Redesigning a minibinder against a polyketide synthase dehydratase domain

The target was a polyketide synthase dehydratase domain-containing protein from Actinomadura madurae.

Target sequence: MEGPPIVTAERLYEERWMFQGPLFRGISEITALAEDGVRAVLTSLPTPGALIDSAGQLCAHWLQVYGDTNQTVFPVGIERLSLYGPLPPAGEHLETTVWNQSLTDTTMRCSAELIRDNGTVWARIDGWTTHRFYTDESLWRMKFTPEVSGTGEPQPGGWCLARRALGRQRVP

Starting binder: SEVIRRIMEVEFSLPGGIPMRFRIEVPNDEDEDDEEVEEMMREALASLIRHALRHMGLSEEEIEEVIEELNSL

Predicted structure:
């Protein structure tokens, strides 16, 4: 059952529920909260990547409300991101739904649908797997002060591309 | 009739050995420009990586360096 938001989108940012600065504040309105999801209006911002980032912010907000207020998430995978067109123009509003499909002690799995102002779907996200961690823990400490984190492991220095595949597939 | 979709699958590791796996699809009509579709997929991949790196606490400059390196592959 859907209910009202617990905080306005303005307060979401002013009270630092989200850490994003002005260039990434794409949640314009939270319209509903439920045990299985969040509905919101997102604005397509001119900042590269902000629209998908804003959908991720909704996932994190859902966790704050229904999971643990002191936690956040970051994505570790998406089983399928379907893009039905190019990025909507800056300023366009998108009616967005995020569904929480499962929540464990370490992981949150969501799906999402972002609908353009003309009623068509811009993007659909299936199997968005995110890792939960406490906001007082910081992965940046592991990156910037490895001695303190105790990771001393020689090979973790950077990221690497393990596999990239491009292809076409027929769908019946 | 048939529908062709374009697919990009990417696997990579972040510092600390965190594995990341993304699959991006563009549901296709056969009239779509291949270059435009690839750009859409690369922009979406970059968006996902920026989102993840930002939550790991990287600065915007550090994130841009990762994206530039990824695009060079």
């Amino acid at each position: 059952m859907e209910g009202p938001p617990i905080v306005t989108a303005e307060r979401l940012y002013e009270e630092r529920w989200m850490f994003q600065g002005p260039l990434f504040r794409g949640i314009s309105e939270i319209t509903a909260l439920a045990e299985d999801g969040v509905r919101a209006v997102l604005t397509s911002l001119p900042t590269p990547g902000a629209l998908i980032d804003s959908a991720g912010q909704l996932c994190a907000h859902w966790l704050q409300v229904y999971g643990d207020t002191n936690q956040t998430v970051f994505p570790v995978g998406i089983e399928r991101l379907s893009l039905y067109g190019p990025l909507p123009p800056a300023g366009e509003h998108l009616e967005t739904t995020v569904w929480n499909q499962s929540l464990t002690d370490t992981t949150m799995r969501c799906s999402a649908e972002l609908i353009r102002d003309n009623g068509t779907v811009w993007a659909r996200i299936d199997g968005w797997t995110t890792h939960r961690f406490y906001t007082d823990e910081s992965l940046w400490r592991m990156k910037f002060t490895p001695e303190v984190s105790g990771t001393g492991e020689p090979q973790p220095g950077g990221w690497c591309l393990a596999r990239r595949a491009l292809g076409r597939q027929r769908v019946p | 009739s048939e529908v062709i979709r374009r697919i990009m699958e990417v696997e990579f590791s972040l510092p600390g050995g965190i594995p990341m796996r993304f699959r991006i699809e563009v549901p296709n009509d056969e009239d779509e420009d291949d270059e435009e579709v690839e750009e859409m997929m690369r922009e979406a991949l970059a968006s996902l990586i920026r989102h993840a790196l930002r939550h790991m606490g990287l600065s915007e400059e550090e994130i841009e360096e990762v994206i530039e390196e990824l695009n060079s592959l």

Every structure here was predicted, and every verdict on binding was computed from the modelled interface rather than measured.

1. E25R ranked far worse than the starting design, the first reference. In the binder's second strand, E25 had lain against target R80 and made backbone hydrogen bonds to target L81 and L83. The mutant could not be placed reliably on the target, plausibly because it put one positive charge beside another.

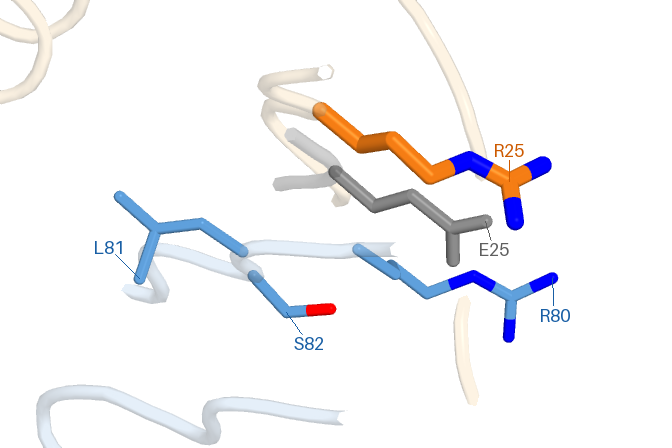
E25R with target R80, L81 and S82; in the close-ups, the old side chain is gray, the new one orange and target residues blue. Dashes in these pictures mark polar contacts in a single prediction; the text follows the consensus of the predictions, so the two can differ.

2. I24Y with P27L was strongly disfavored by the calculation. In the same strand, I24 had rested on target L81 and L83, and P27 on target S82 and Y84. No dependable binding geometry emerged. Tyrosine may have been too bulky, or proline's rigidity may have mattered.

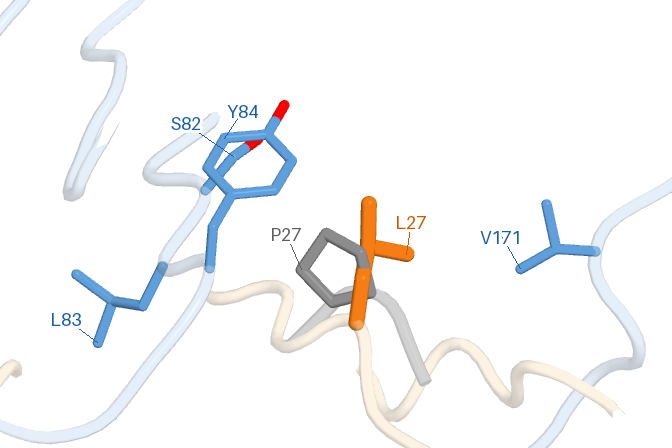
P27L with target S82, L83, Y84 and V171.

3. E11D with E69Y was expected to be a weaker binder. In the first strand, the shorter D11 kept the salt bridge and backbone bond to target R163, but lost its packing there and the backbone bond to target A162. In the second helix, E69 had leaned on target W159, whereas Y69 only grazed target L161. Either loss could have contributed.

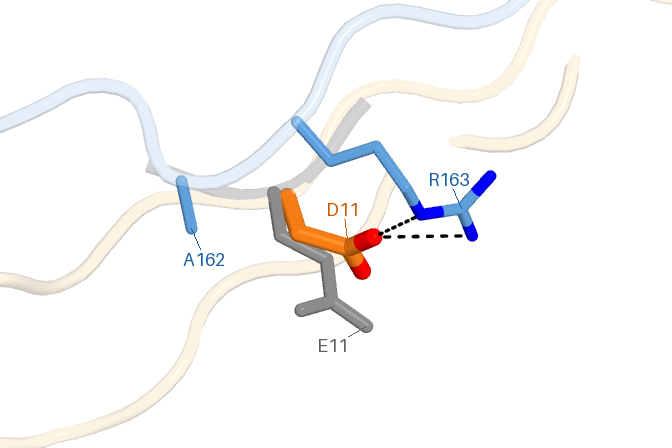
E11D with target A162 and R163.

4. D29E with R54L ranked better and became the reference. Loop position 29 had no lasting target contact with either residue. In the first helix, R54 had lain against target F19 and F24 and formed a salt bridge with target D53. Leucine gave up the bridge, kept both rings and added target Q20. A nonpolar side chain probably suited this aromatic patch, though it was not tested alone.

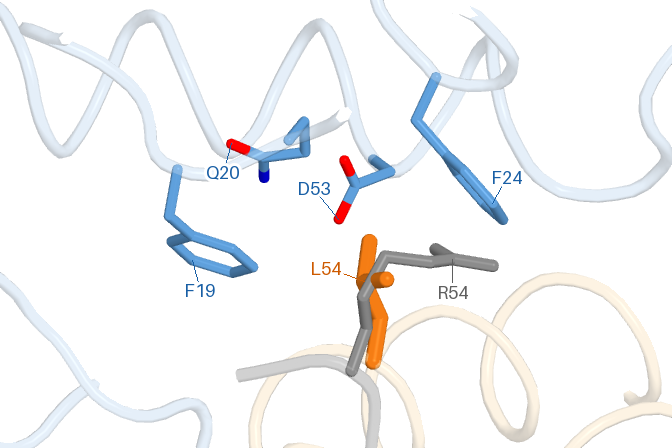
R54L with target F19, Q20, F24 and D53.

5. With E11T and L54K, predicted affinity fell sharply. T11 kept the backbone bond to target A162 but lost the one to target R163. K54 still touched target F24 but no longer F19 or Q20. A charge beside those rings may have been costly, although the strand's loss could have mattered as much.

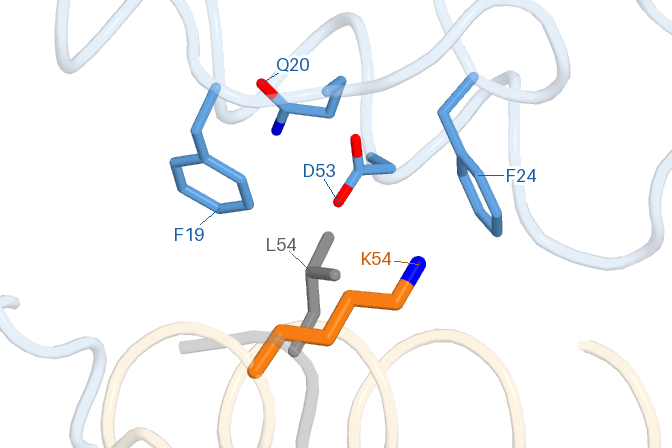
L54K with target F19, Q20, F24 and D53.

6. M8E was favored by the calculation and was carried forward. In the first strand, M8 had rested against target R164 and L166. Glutamate instead formed a salt bridge with target R163 and lay against A165, while binder L45 also gained contact with R163. This lone replacement suggested that an acid complemented the target's arginine-rich strand better than methionine did.

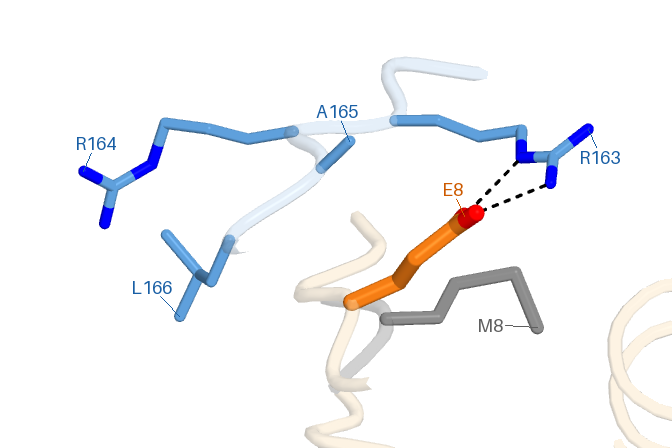
M8E with target R163, R164, A165 and L166.

7. P15V with N28I was expected to enhance affinity, and both joined the reference. In the loop after the first strand, P15 had touched target G158. Valine added a backbone hydrogen bond to it and reached target W159. Proline lacks an amide hydrogen, so replacing it may have extended the strand pairing. Loop residue I28 lay against target R168, as asparagine had. Elsewhere, binder R5 gained a hydrogen bond to target S82, and binder H55 to target D53.

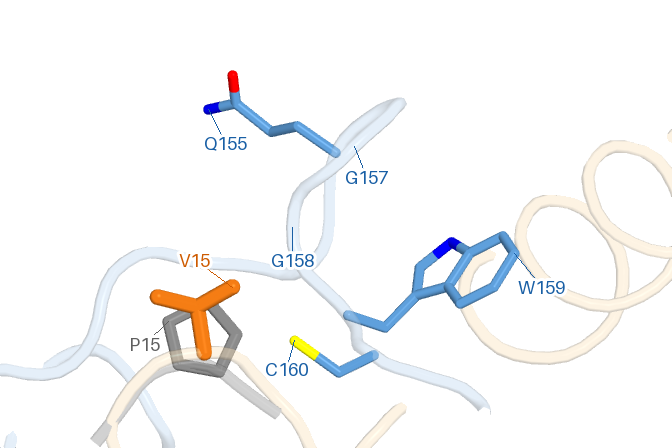
P15V with target Q155, G157, G158, W159 and C160.

8. R50M with L70Y ranked about level with the reference, which was retained. In the first helix, M50 touched target P48 just as arginine had. In the second, Y70 lost leucine's contacts with target W159 and L161. Binder L14 and L53 picked up W159 and binder I49 picked up L161, perhaps compensating.

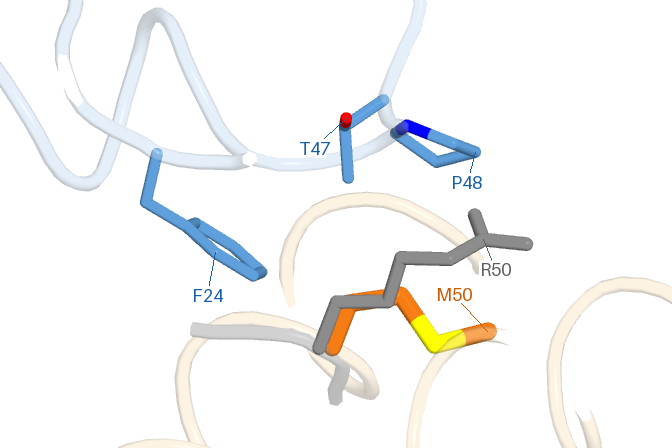
R50M with target F24, T47 and P48.

9. E25R with N71L was expected to be a much weaker binder, and the model could not settle on a placement. By now E25 formed a salt bridge with target R80, which arginine could not preserve. N71, in the second helix, had made no consistent target contact. Given the first mutant, E25R was the likelier cause.

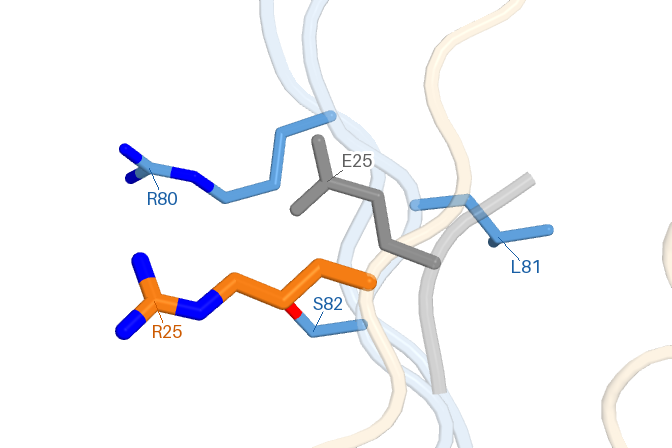
E25R with target R80, L81 and S82.

10. M20R with E25R ranked far below the reference, and the binder shifted on the target. In the second strand, M20 had covered target F74, P75 and V76, whereas R20 merely brushed target F144. R25 left target R80, L81 and L83 for a backbone bond to target Y134 and a salt bridge with D136. The new charges apparently suited neither the nonpolar patch nor R80.

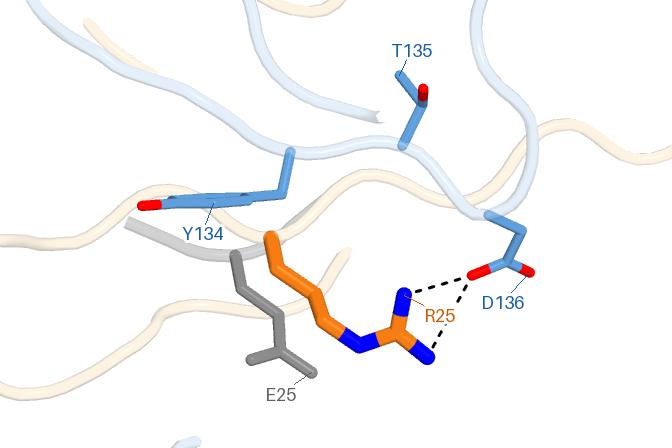
E25R with target Y134, T135 and D136, the earlier binder superimposed on the mutant's pose.

11. R5P with V66I was predicted to reduce affinity greatly. In the first strand, R5 had hydrogen-bonded to target S82, paired backbones with Q169 and lain against V171. P5 lost all of this, and binder V3 lost its backbone bond to V171, consistent with proline interrupting the strand pairing. In the second helix, I66 scarcely reached target W159, against which valine had nestled.

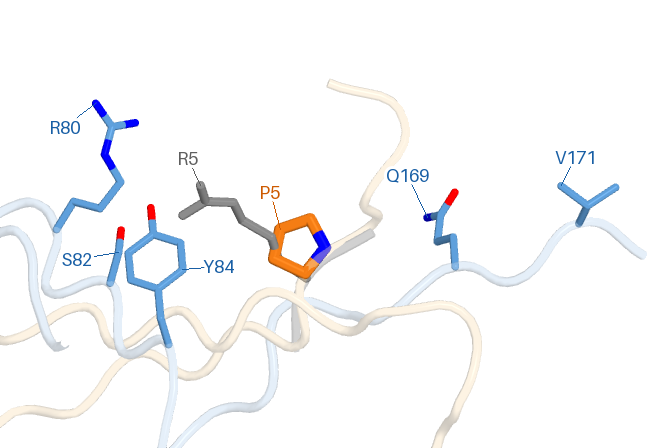
R5P with target R80, S82, Y84, Q169 and V171.

12. R5E with S13E was heavily disfavored. E5 kept the backbone bond to target Q169 and the contact with V171, but lost the hydrogen bond to S82. Further along the strand, E13 paired with target C160 as serine had, while binder L14 displaced V15 on target W159. These modest changes did not fully explain so large a drop.

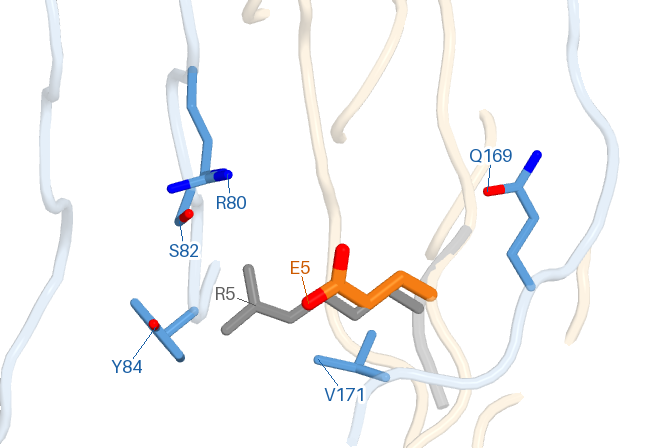
R5E with target R80, S82, Y84, Q169 and V171.

13. For G16N with E25D, predicted affinity fell steeply. Loop position 16 had no stable target contact before or after. D25 kept the backbone bonds to target L81 and L83 and still touched R80, but the salt bridge vanished, as did binder R5's bond to target S82. Aspartate may have been too short, or the loop may have needed glycine's flexibility.

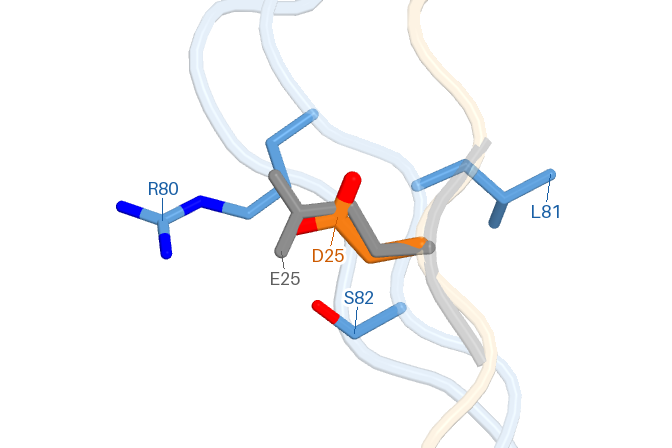
E25D with target R80, L81 and S82.

14. R6E with F12L, both in the first strand, ranked worse. E6 gained a salt bridge with target R168, which arginine had only skimmed. F12 had spanned target W159 and L161, however, and the smaller leucine reached only L161. Binder V15 also lost W159. The lost packing may have outweighed the new charge pair.

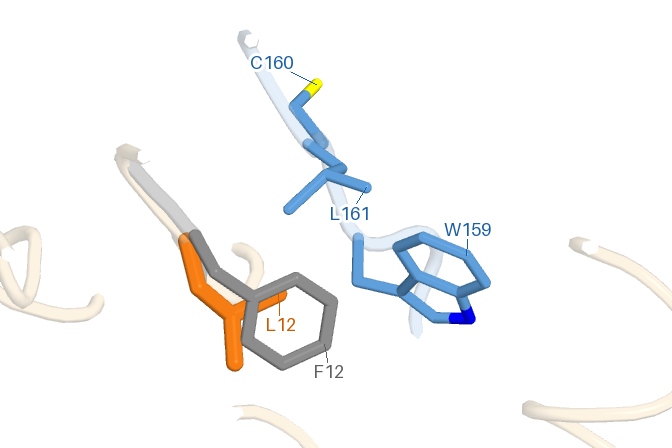
F12L with target W159, C160 and L161.

15. E9V with R50D was expected to bind much more weakly, and no trustworthy complex was obtained. In the first strand, E9 had made a salt bridge and a backbone bond with target R164 and touched L166, while R50 had rested on target P48. Valine could not supply the charge, and aspartate was short and polar for a proline surface. Their effects could not be separated.

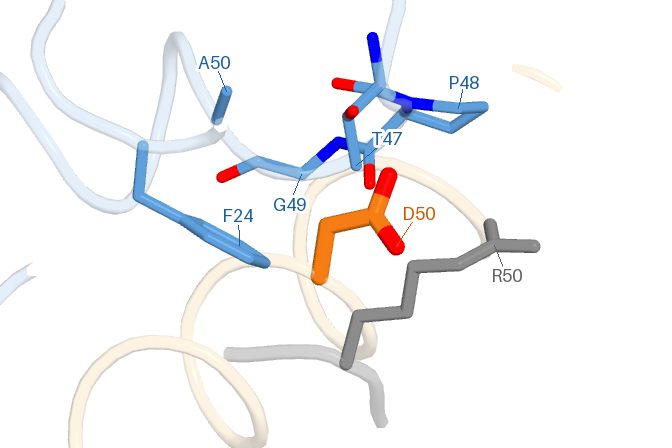
R50D with target F24, T47, P48, G49 and A50, the mutant superimposed on the earlier design's pose.

16. S47V with H55N, both in the first helix, ranked far worse and left the binder's position uncertain. S47 had hydrogen-bonded to the backbone of target G49. H55 had sat among target F19, F74 and P75 while bonding to D53. Valine lacked the hydroxyl and asparagine the ring, and either might have been needed.

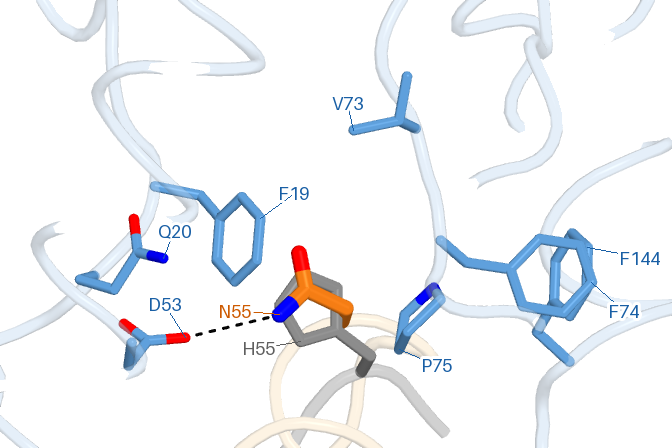
H55N with target F19, Q20, D53, V73, F74, P75 and F144.

17. V15Y with S47K was strongly disfavored, with no convincing docked arrangement. V15 had fitted against target G158 and W159, and S47 had bonded to target G49. Both replacements were much larger and may have crowded sites where the binder approached the target's backbone.

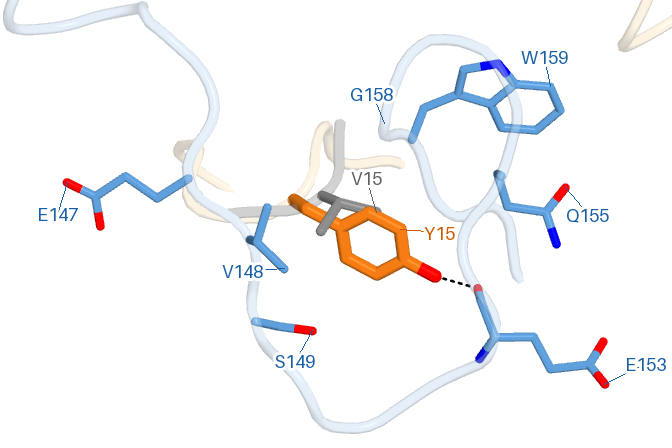
V15Y with target E147, V148, S149, E153, Q155, G158 and W159.

18. E9W with E60K was expected to reduce affinity substantially. W9 preserved the backbone bond to target R164 and the contact with L166, but not the salt bridge. In the second helix, K60 hardly reached target L23, on which glutamate had rested. Together with E9V, this pointed to a need for an acid at position 9, though neither was tested alone.

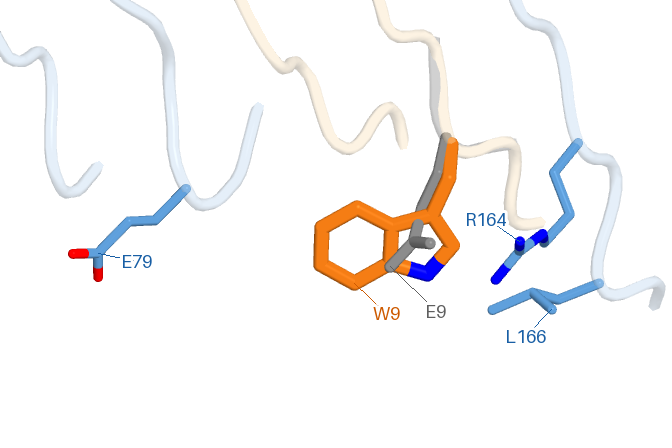
E9W with target E79, R164 and L166.

The best design overall was mutant 7, which carried M8E, P15V, N28I, D29E and R54L. It ranked far better than the start, and its interface was predicted with confidence.

Final binder: SEVIRRIEEVEFSLVGGIPMRFRIEVPIEEDEDDEEVEEMMREALASLIRHALLHMGLSEEEIEEVIEELNSL

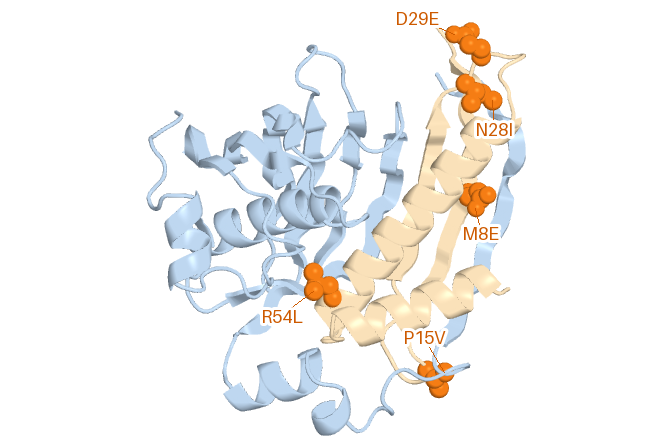
The whole final complex, with the target pale blue, the binder pale orange and side chains that differ from the start as orange spheres.

Against this target, the predictions favored backbone pairing on two fronts. Binder residues 3 to 15 ran along target G158 to V171, and binder R21, R23 and E25 paired with target V76 to L83. Glutamates were favored facing the target's arginines: E8 at R163, E9 at R164 and E25 at R80. The preferred design also kept E11 in the first strand and R5 bonded to target S82.

Nonpolar surfaces were best matched by binder F12 and V15 at target W159, M20 at target F74 to V76, and L54 at target F19 and F24. In the first helix, the calculation favored keeping the small hydroxyl side chain of S47 beside target G49 and the hydrogen-bonding ring of H55 beside target D53.

The predictions argued against arginine at binder position 25, proline at 5, shortened acids at 11 and 25, positive charges at 20 and 54, and bulky residues at 15 and 47. Only M8E and E25R were tested alone, so the other preferences remained inferences from paired replacements.